Biochemist: The target is the protein component of ribonuclease P from Chloroflexota: MKKELRIRKPLDFSHVYTNGRSWVNGLLVLKALHVDNSHESRFGFTVARRTGNTVVRNTVKRRLRESVRHTLVKDGWDMIFVARQKAAVVSYQELRDAVQSILSKANLLTIDRQEKT

The starting design is a 92-residue minibinder: MEKEIEFYGGYESENEDNDVLKTLFFIAEKKKIKKVIKKYKKLLKNSYVFIYRLNGKNYLNIDIIQDSEEKAEKVKKEIEKIFEKEGLIKIQ

A model of the two together, with the target as the first chain:
């Protein structure tokens, strides 16, 4: 499985927060900024501090990362997934469904090519 | 270190895909931002709050989440009025 690209620099996170668009569903806030169509999309994963201790937050981040890795997304974007507090107490499948749903809401999924086949 | 991003999350009673999201941005000193968000926790109950640093300034981003456009706009206007009165500088 190919590892997804990560947003690593604090400045790059700040640009997405400041200049990006935002979407919400029951488990997630998605913030996304279009950067350049010629580059692979990059991903950030953030969990609200009050969601739990370090172990709980890292588990939620890991599950989010795994969910995004299994999802076909458009290239050219910096995307930050913010886990809402409830994300720590739902099943992995519910979290995965929420990732799909919020990306669909934002029109960032790339699934039409597979359906044409 | 000034690169930390702090998140203050509200808990909503319902997981609804029809939630309305509105955003606000302010700048101020970090200590003032923290003081104001603590003072008005009730007003921010259904909001997510991000404090971050960009170009030497401290930003406060507030994601207001309500179950209708009308409620979201009312909360947004109330936050704008109160936070500007507290000395935060609104950006858009």
């Amino acid at each position: 499985m190919k590892k997804e690209l990560r947003i690593r620099k604090p400045l790059d996170f700040s640009h997405v927060y400041t200049n990006g668009r935002s979407w919400v569903n029951g488990l997630l806030v998605l913030k996304a900024l279009h950067v350049d169509n010629s580059h692979e999309s990059r991903f950030g994963f953030t969990v609200a501090r009050r969601t739990g201790n370090t172990v709980v937050r890292n588990t939620v981040k890991r599950r989010l990362r795994e969910s995004v890795r299994h999802t076909l997304v458009k290239d050219g974007w910096d995307m930050i997934f913010v886990a809402r507090q409830k994300a720590a107490v739902v099943s992995y499948q519910e979290l995965r469904d929420a990732v799909q749903s919020i990306l669909s809401k934002a029109n960032l999924l790339t699934i039409d090519r597979q359906e044409k086949t | 270190m000034e690169k930390e991003i702090e998140f203050y999350g509200g808990y909503e009673s319902e997981n609804e895909d029809n939630d309305v999201l509105k955003t606000l941005f302010f700048i101020a000193e970090k200590k003032k931002i923290k003081k104001v968000i603590k003072k008005y926790k009730k007003l921010l109950k259904n909001s997510y709050v991000f404090i971050y640093r960009l170009n030497g300034k401290n930003y406060l981003n507030i994601d207001i989440i309500q179950d209708s456009e009308e409620k979201a706009e009312k909360v947004k206007k109330e936050i704008e009025k109160i936070f500007e009165k507290e000395g935060l500088i609104k950006i858009q």

How does it sit on the target?

Structural biologist: All structures and binding outcomes here are computed predictions, not laboratory measurements. The binder lays its strands across the target. Its I5, F25, Y52 and L54 cover a helix bearing target S14, Y17 and T18, while its L21, F50 and I65 rest on the target's strands. Binder N61 and D63 engage target K31, and the binder's loops lie near the basic target residues R50 and K86. Each step starts from the best design so far, which we call the reference.

Biochemist: Step 1 is the binder swap F7L, where the phenylalanine rests against target T46 and A48. What happens?

Structural biologist: It gives a predicted gain and becomes the reference. From the first strand, leucine contacts target V47 and A48. A smaller, branched hydrophobic side chain may fit this patch more easily than a flat ring.

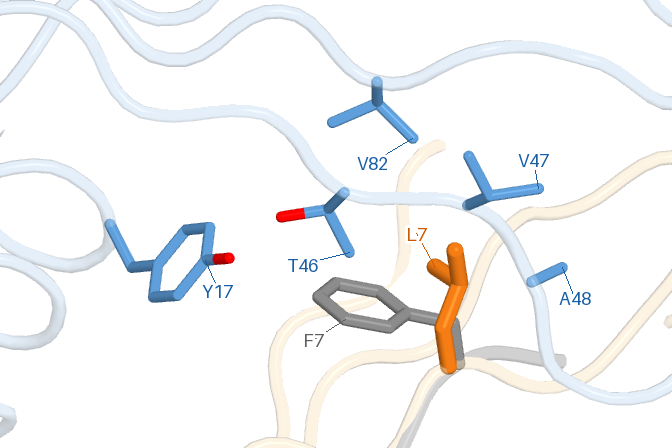
F7L beside target T46, V47 and A48, with the old side chain gray, the new one orange and target residues blue. Throughout, dashed lines are the polar contacts of just the one model drawn; some don't hold up in repeat predictions, and the text doesn't count them.

Biochemist: Step 2 pairs Y11H with I65R. The loop tyrosine grazes target R84, and the isoleucine, on the fourth strand, lies against target V24 and R84.

Structural biologist: The pair scores far below the reference and is dropped. The binder cannot be placed reliably, so the new contacts are unknown. Arginine would bring positive charge close to target R84, a plausible cost, but neither swap is tested alone.

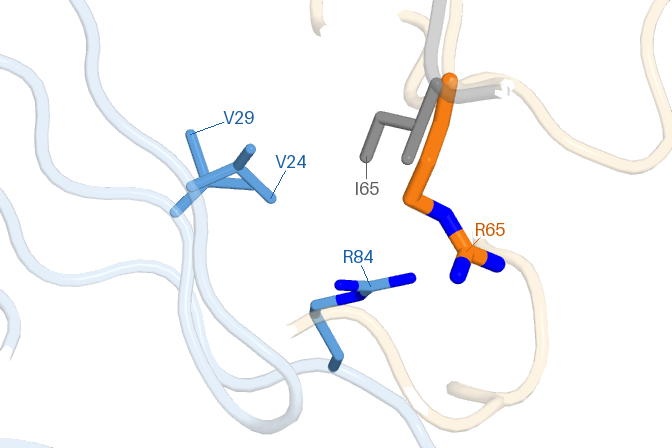
I65R, overlaid on the earlier pose, with target V24, V29 and R84.

Biochemist: What about L7Y with D63P in step 3? The leucine touches target V47 and A48, and the aspartate forms a salt bridge with target K31.

Structural biologist: Together they are predicted to impair binding, so the reference stands. Again the pose is uncertain. Proline removes the charge and could distort the fourth strand, while tyrosine puts a ring back at position 7. Either or both might be responsible.

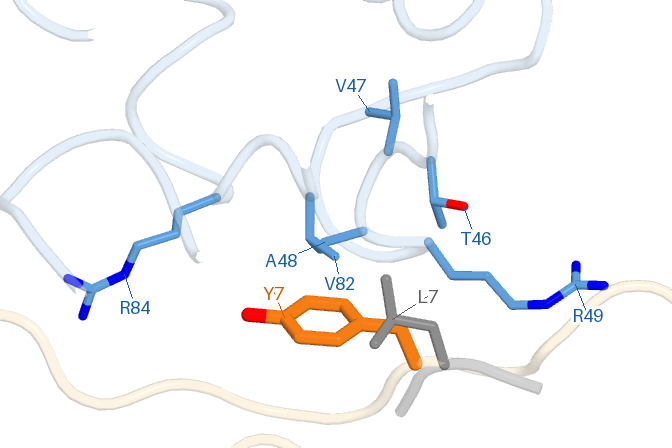
L7Y with target T46, V47, A48 and R84.

Biochemist: Step 4 is Y52W. This third-strand tyrosine lies on target S14 and Y17 and hydrogen-bonds to target T18.

Structural biologist: That is a predicted loss, and tyrosine stays. No dependable pose emerges, but tryptophan is bulkier and lacks the hydroxyl, so it may be unable to combine packing and hydrogen bonding in the same way.

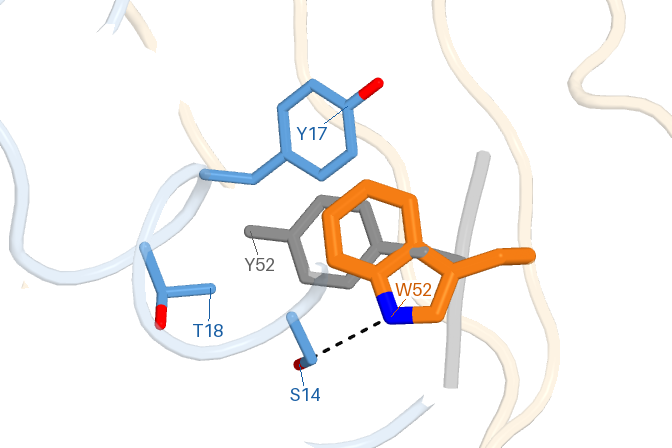
Y52W beside target S14, Y17 and T18.

Biochemist: In step 5, K41V replaces a loop lysine whose positive charge sits near that of target R50. Does it matter?

Structural biologist: Predicted binding is essentially unchanged, and the swap is not kept. Valine removes the like charge but finds no consistent partner. Any repulsion from the flexible lysine is probably minor.

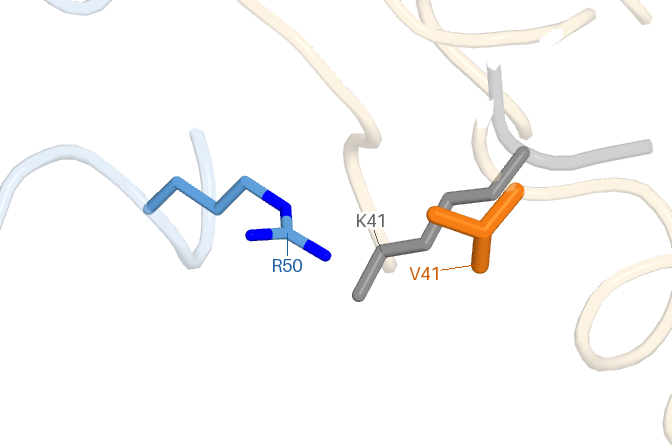
K41V with target R50.

Biochemist: Step 6 makes Y48D and F50W on the third strand. The tyrosine leans on target R84 and hydrogen-bonds to the backbone of target Q85, and the phenylalanine sits among target Y17, K31 and V82.

Structural biologist: The modelled interface deteriorates, and both swaps are discarded. With no trustworthy placement, the cause stays open. Aspartate gives up a broad ring surface, and tryptophan may crowd the space that phenylalanine fills.

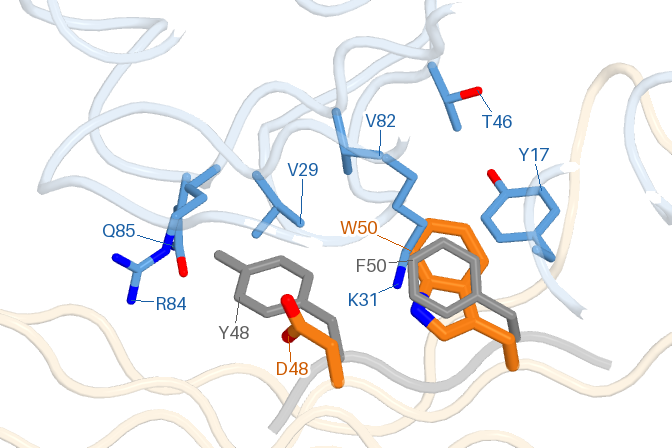
Y48D and F50W with target Y17, K31, V82, R84 and Q85.

Biochemist: Step 7 is G10E, at a loop glycine that only brushes target Q85.

Structural biologist: It scores about level with the reference, so glycine remains. The glutamate does form a salt bridge with target R50. Perhaps the cost of shedding water and restraining the loop cancels the attraction.

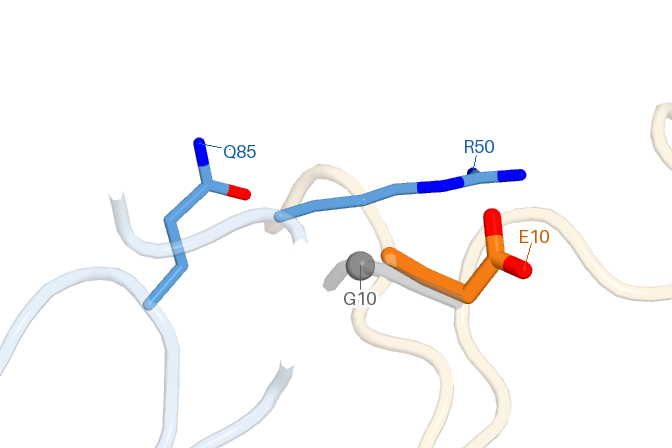
G10E near target R50 and Q85.

Biochemist: And the shorter acid at that same glycine, G10D, in step 8?

Structural biologist: There is no appreciable predicted change, and the reference holds. Aspartate pairs with target R84, and elsewhere binder E2 gains a salt bridge with target K61. With either acid, new charge pairs are not enough to make a better design.

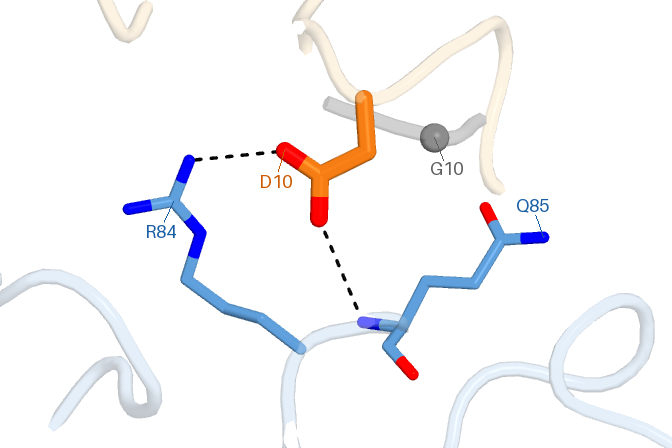
G10D near target R84 and Q85.

Biochemist: Step 9 is E2Q, near the binder's N-terminus, where the glutamate has slight contact with target P10.

Structural biologist: The modelled interface is about as good as before, and the swap is left behind. Glutamine settles against target F13, apparently exchanging one peripheral contact for another.

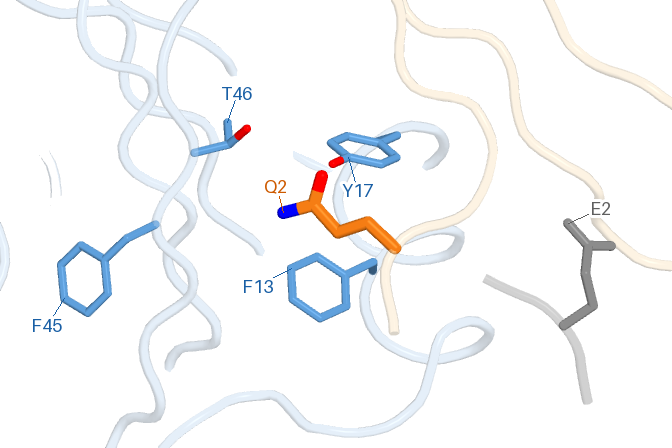
E2Q, with the old binder overlaid on the new pose, near target F13, Y17, F45 and T46.

Biochemist: How does N61Y fare in step 10? The asparagine hydrogen-bonds to target K31 from the fourth strand.

Structural biologist: It is predicted to impair binding, so asparagine is retained. The pose is too uncertain to read contacts from. A large ring may fit poorly where a compact polar group meets the lysine.

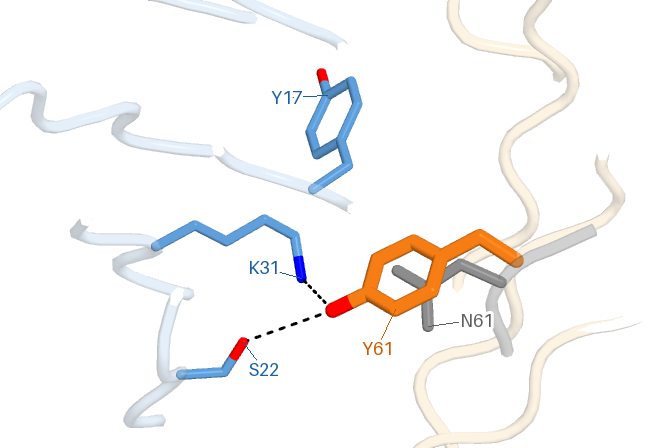
N61Y with target Y17, S22 and K31.

Biochemist: Step 11 is E16T. This loop glutamate rests on target G26 and makes a salt bridge with target K86.

Structural biologist: The modelled interface improves, making this the new reference. Threonine only skims target N25 and G26, while binder E12 comes to rest against target Q85. The threonine's own contacts do not explain the gain, which may come from the loop settling differently.

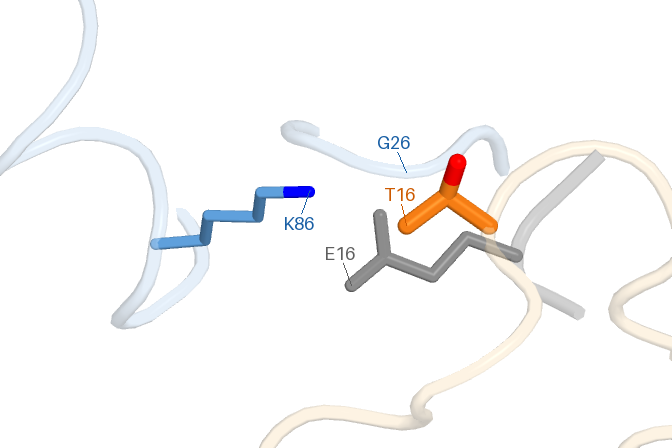
E16T beside target G26 and K86.

Biochemist: Step 12 combines K41L and Y48W. The lysine now has no lasting target contact, while the tyrosine touches target A48 and R84 and hydrogen-bonds to the backbone of target Q85.

Structural biologist: The result is a predicted loss, and neither is kept. Leucine finds no stable partner. Tryptophan contacts target A48, V82 and R84 but lacks the hydrogen bond. Binder D17 gains a hydrogen bond to the backbone of target G26, and binder E12 loses its packing against target Q85. Since K41V is neutral, suspicion falls on the tryptophan, though this step does not isolate it.

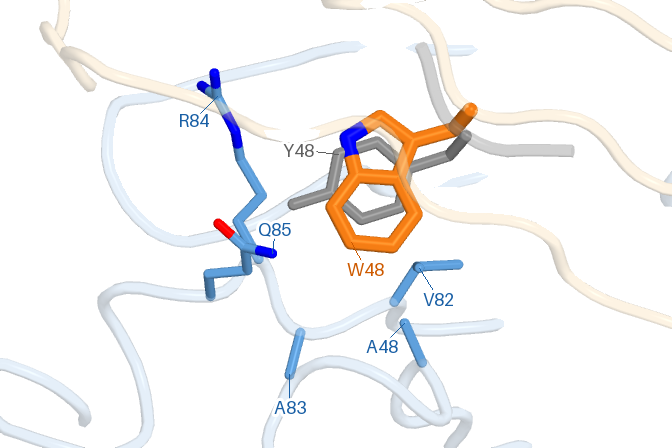
Y48W with target A48, V82, R84 and Q85.

Biochemist: Step 13 is N15P, at a loop asparagine with no regular partner on the target.

Structural biologist: This is predicted to improve binding and is carried forward. Proline lies against target K86. Binder Y11 now packs against target R50 and binder D17 hydrogen-bonds to the backbone of target G26, although binder E12 gives up its packing with target Q85. Proline restricts the backbone, which may hold the loop in a shape that suits this surface.

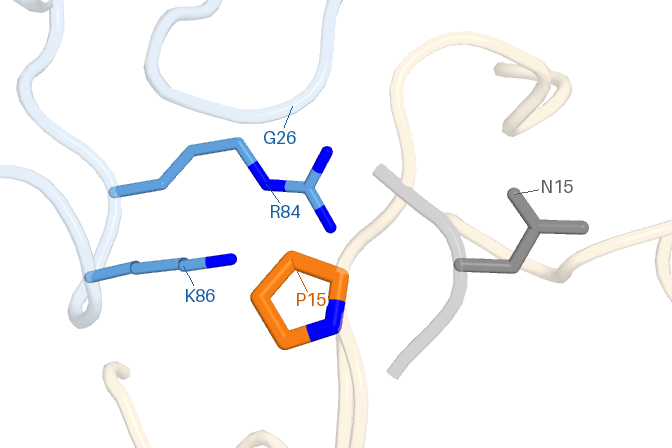
N15P, with the old binder overlaid on the new pose, near target G26, R84 and K86.

Biochemist: Step 14 is E12D, in the same loop. The glutamate both packs and forms a salt bridge with target R84, and its backbone hydrogen-bonds to target Q85.

Structural biologist: It scores below the reference, so glutamate stays. Aspartate keeps the interactions with target R84, but the backbone hydrogen bond disappears. Reaching the arginine with a shorter side chain may pull the loop out of position.

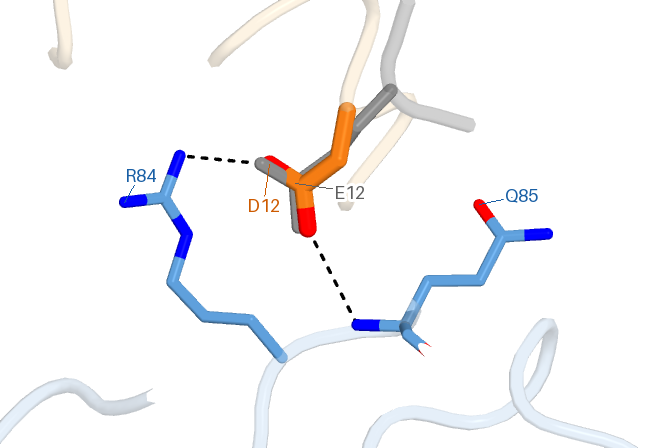
E12D beside target R84 and Q85.

Biochemist: What does T23E do in step 15? The threonine, on the second strand, just reaches target S22.

Structural biologist: It brings a predicted gain and joins the reference. Glutamate hydrogen-bonds to target S22 and forms a salt bridge with target K31. Unlike the acids tried at position 10, it extends from a strand within the main contact area, which may make its interactions cheaper to form.

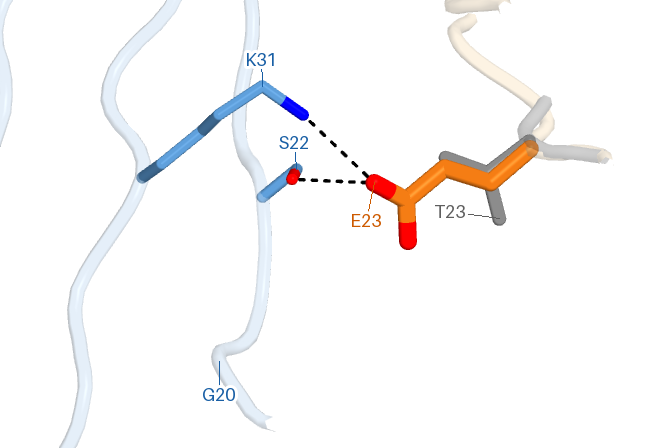
T23E with target G20, S22 and K31.

Biochemist: Step 16 is Y52A, at the tyrosine that covers target S14 and Y17 and hydrogen-bonds to target T18.

Structural biologist: The predicted loss is large, and the reference is unchanged. Alanine reaches only target S14. Binder L54 picks up target L11 and H15, and binder Y59 meets target T18. Farther away, binder L7 leaves target V47, and binder Y11 and Y48 lose their hydrogen bonds to target R50 and Q85. The ring seems to help seat the whole binder.

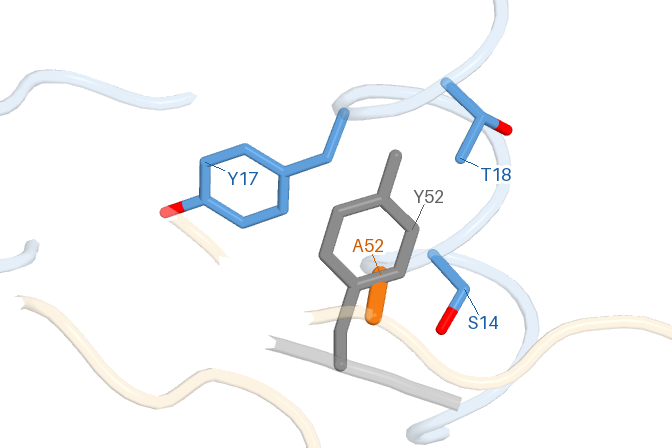
Y52A with target S14, Y17 and T18.

Biochemist: Step 17 joins G9A with Y11K. The first-strand glycine lightly touches target A48 and R50, and the tyrosine lies along that arginine and hydrogen-bonds to it.

Structural biologist: This design scores above the reference and replaces it. The alanine's backbone hydrogen-bonds to target R50, while lysine only grazes target R50 and Q85. The backbone of binder G10 gains a hydrogen bond to target Q85, binder P15 meets target G26, and binder Y48 meets target V82, though binder L7 loses target V47. The segment may now present its backbone better, but neither swap can be credited alone.

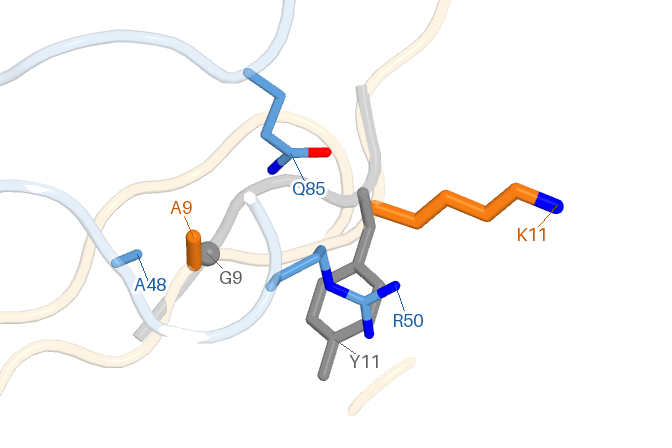
G9A and Y11K near target A48, R50 and Q85.

Biochemist: Step 18 is D19Y, at a loop aspartate in a salt bridge with target R84.

Structural biologist: The modelled interface deteriorates sharply, so aspartate is kept. Tyrosine makes only glancing contact with target V24 and R84, and the hydrogen bond between the backbones of binder T16 and target G26 is lost. The salt bridge probably helps fasten the surrounding loop.

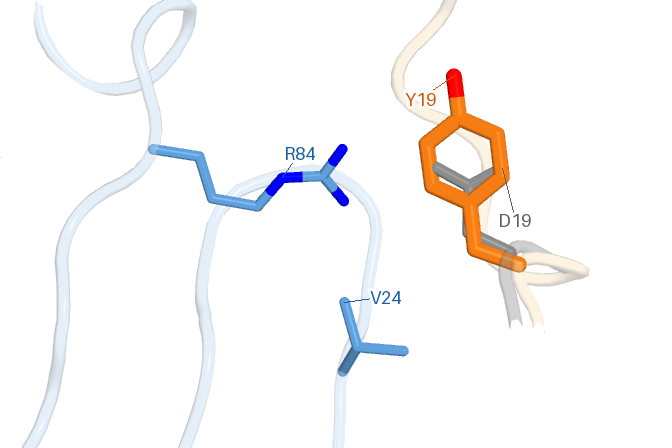
D19Y beside target V24 and R84.

Biochemist: Step 19 is Y52R. The tyrosine still sits on target S14 and Y17, with its hydrogen bond to target T18.

Structural biologist: Arginine is predicted to impair binding and is not adopted. It packs against target S14 and Y17 and hydrogen-bonds to target S14 and T18. However, the backbone of binder R53 loses its hydrogen bond to target S14, and binder L54 trades target S14 and T18 for L11. Arginine appears to imitate the tyrosine's contacts at the expense of its neighbours.

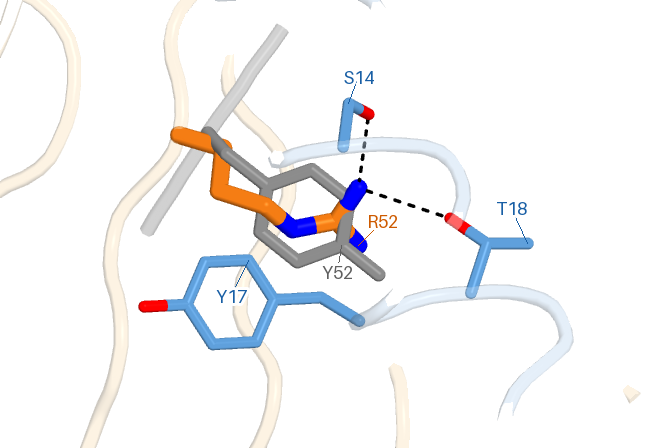
Y52R with target S14, Y17 and T18.

Biochemist: Which design comes out best overall?

Structural biologist: The reference from step 17, carrying F7L, G9A, Y11K, N15P, E16T and T23E. It scores far above the starting design, and its interface is predicted with confidence.

Its sequence is: MEKEIELYAGKESEPTDNDVLKELFFIAEKKKIKKVIKKYKKLLKNSYVFIYRLNGKNYLNIDIIQDSEEKAEKVKKEIEKIFEKEGLIKIQ

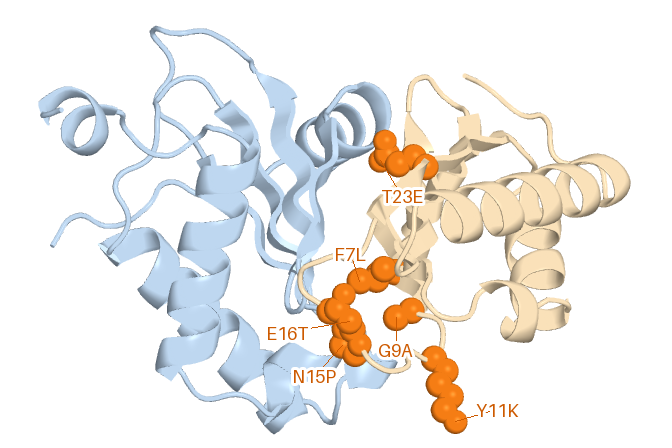
The final complex, with the target pale blue, the binder pale orange and side chains that differ from the start as orange spheres.

Biochemist: So what does this target want from a binder?

Structural biologist: The predictions favor a sheet with aromatic side chains of particular sizes: binder Y52 against the helix at target S14, Y17 and T18, binder F50 among target Y17, K31 and V82, and binder Y48 beside target R84. Binder I5, L21, F25, L54 and I65 supply the surrounding hydrophobic packing, and leucine is preferred to phenylalanine at position 7.

They also favor well-placed polar groups. Binder E23, N61 and D63 gather around target K31, while binder E12 and D19 pair with target R84, with glutamate's extra reach preferred at 12. The binder's loop does best with proline at 15, threonine at 16, and A9 together with K11, an arrangement in which its backbone hydrogen-bonds to target R50, Q85 and G26.

The predictions argue against replacing binder Y52 with tryptophan, alanine or arginine, and against tyrosine at binder 19 or 61. The swaps at binder 48, 50, 63 and 65 also look unfavorable, though they appear only in pairs. Adding an acid at binder 10 brings no predicted benefit, so even against this basic surface, the value of a salt bridge seems to depend on where it sits.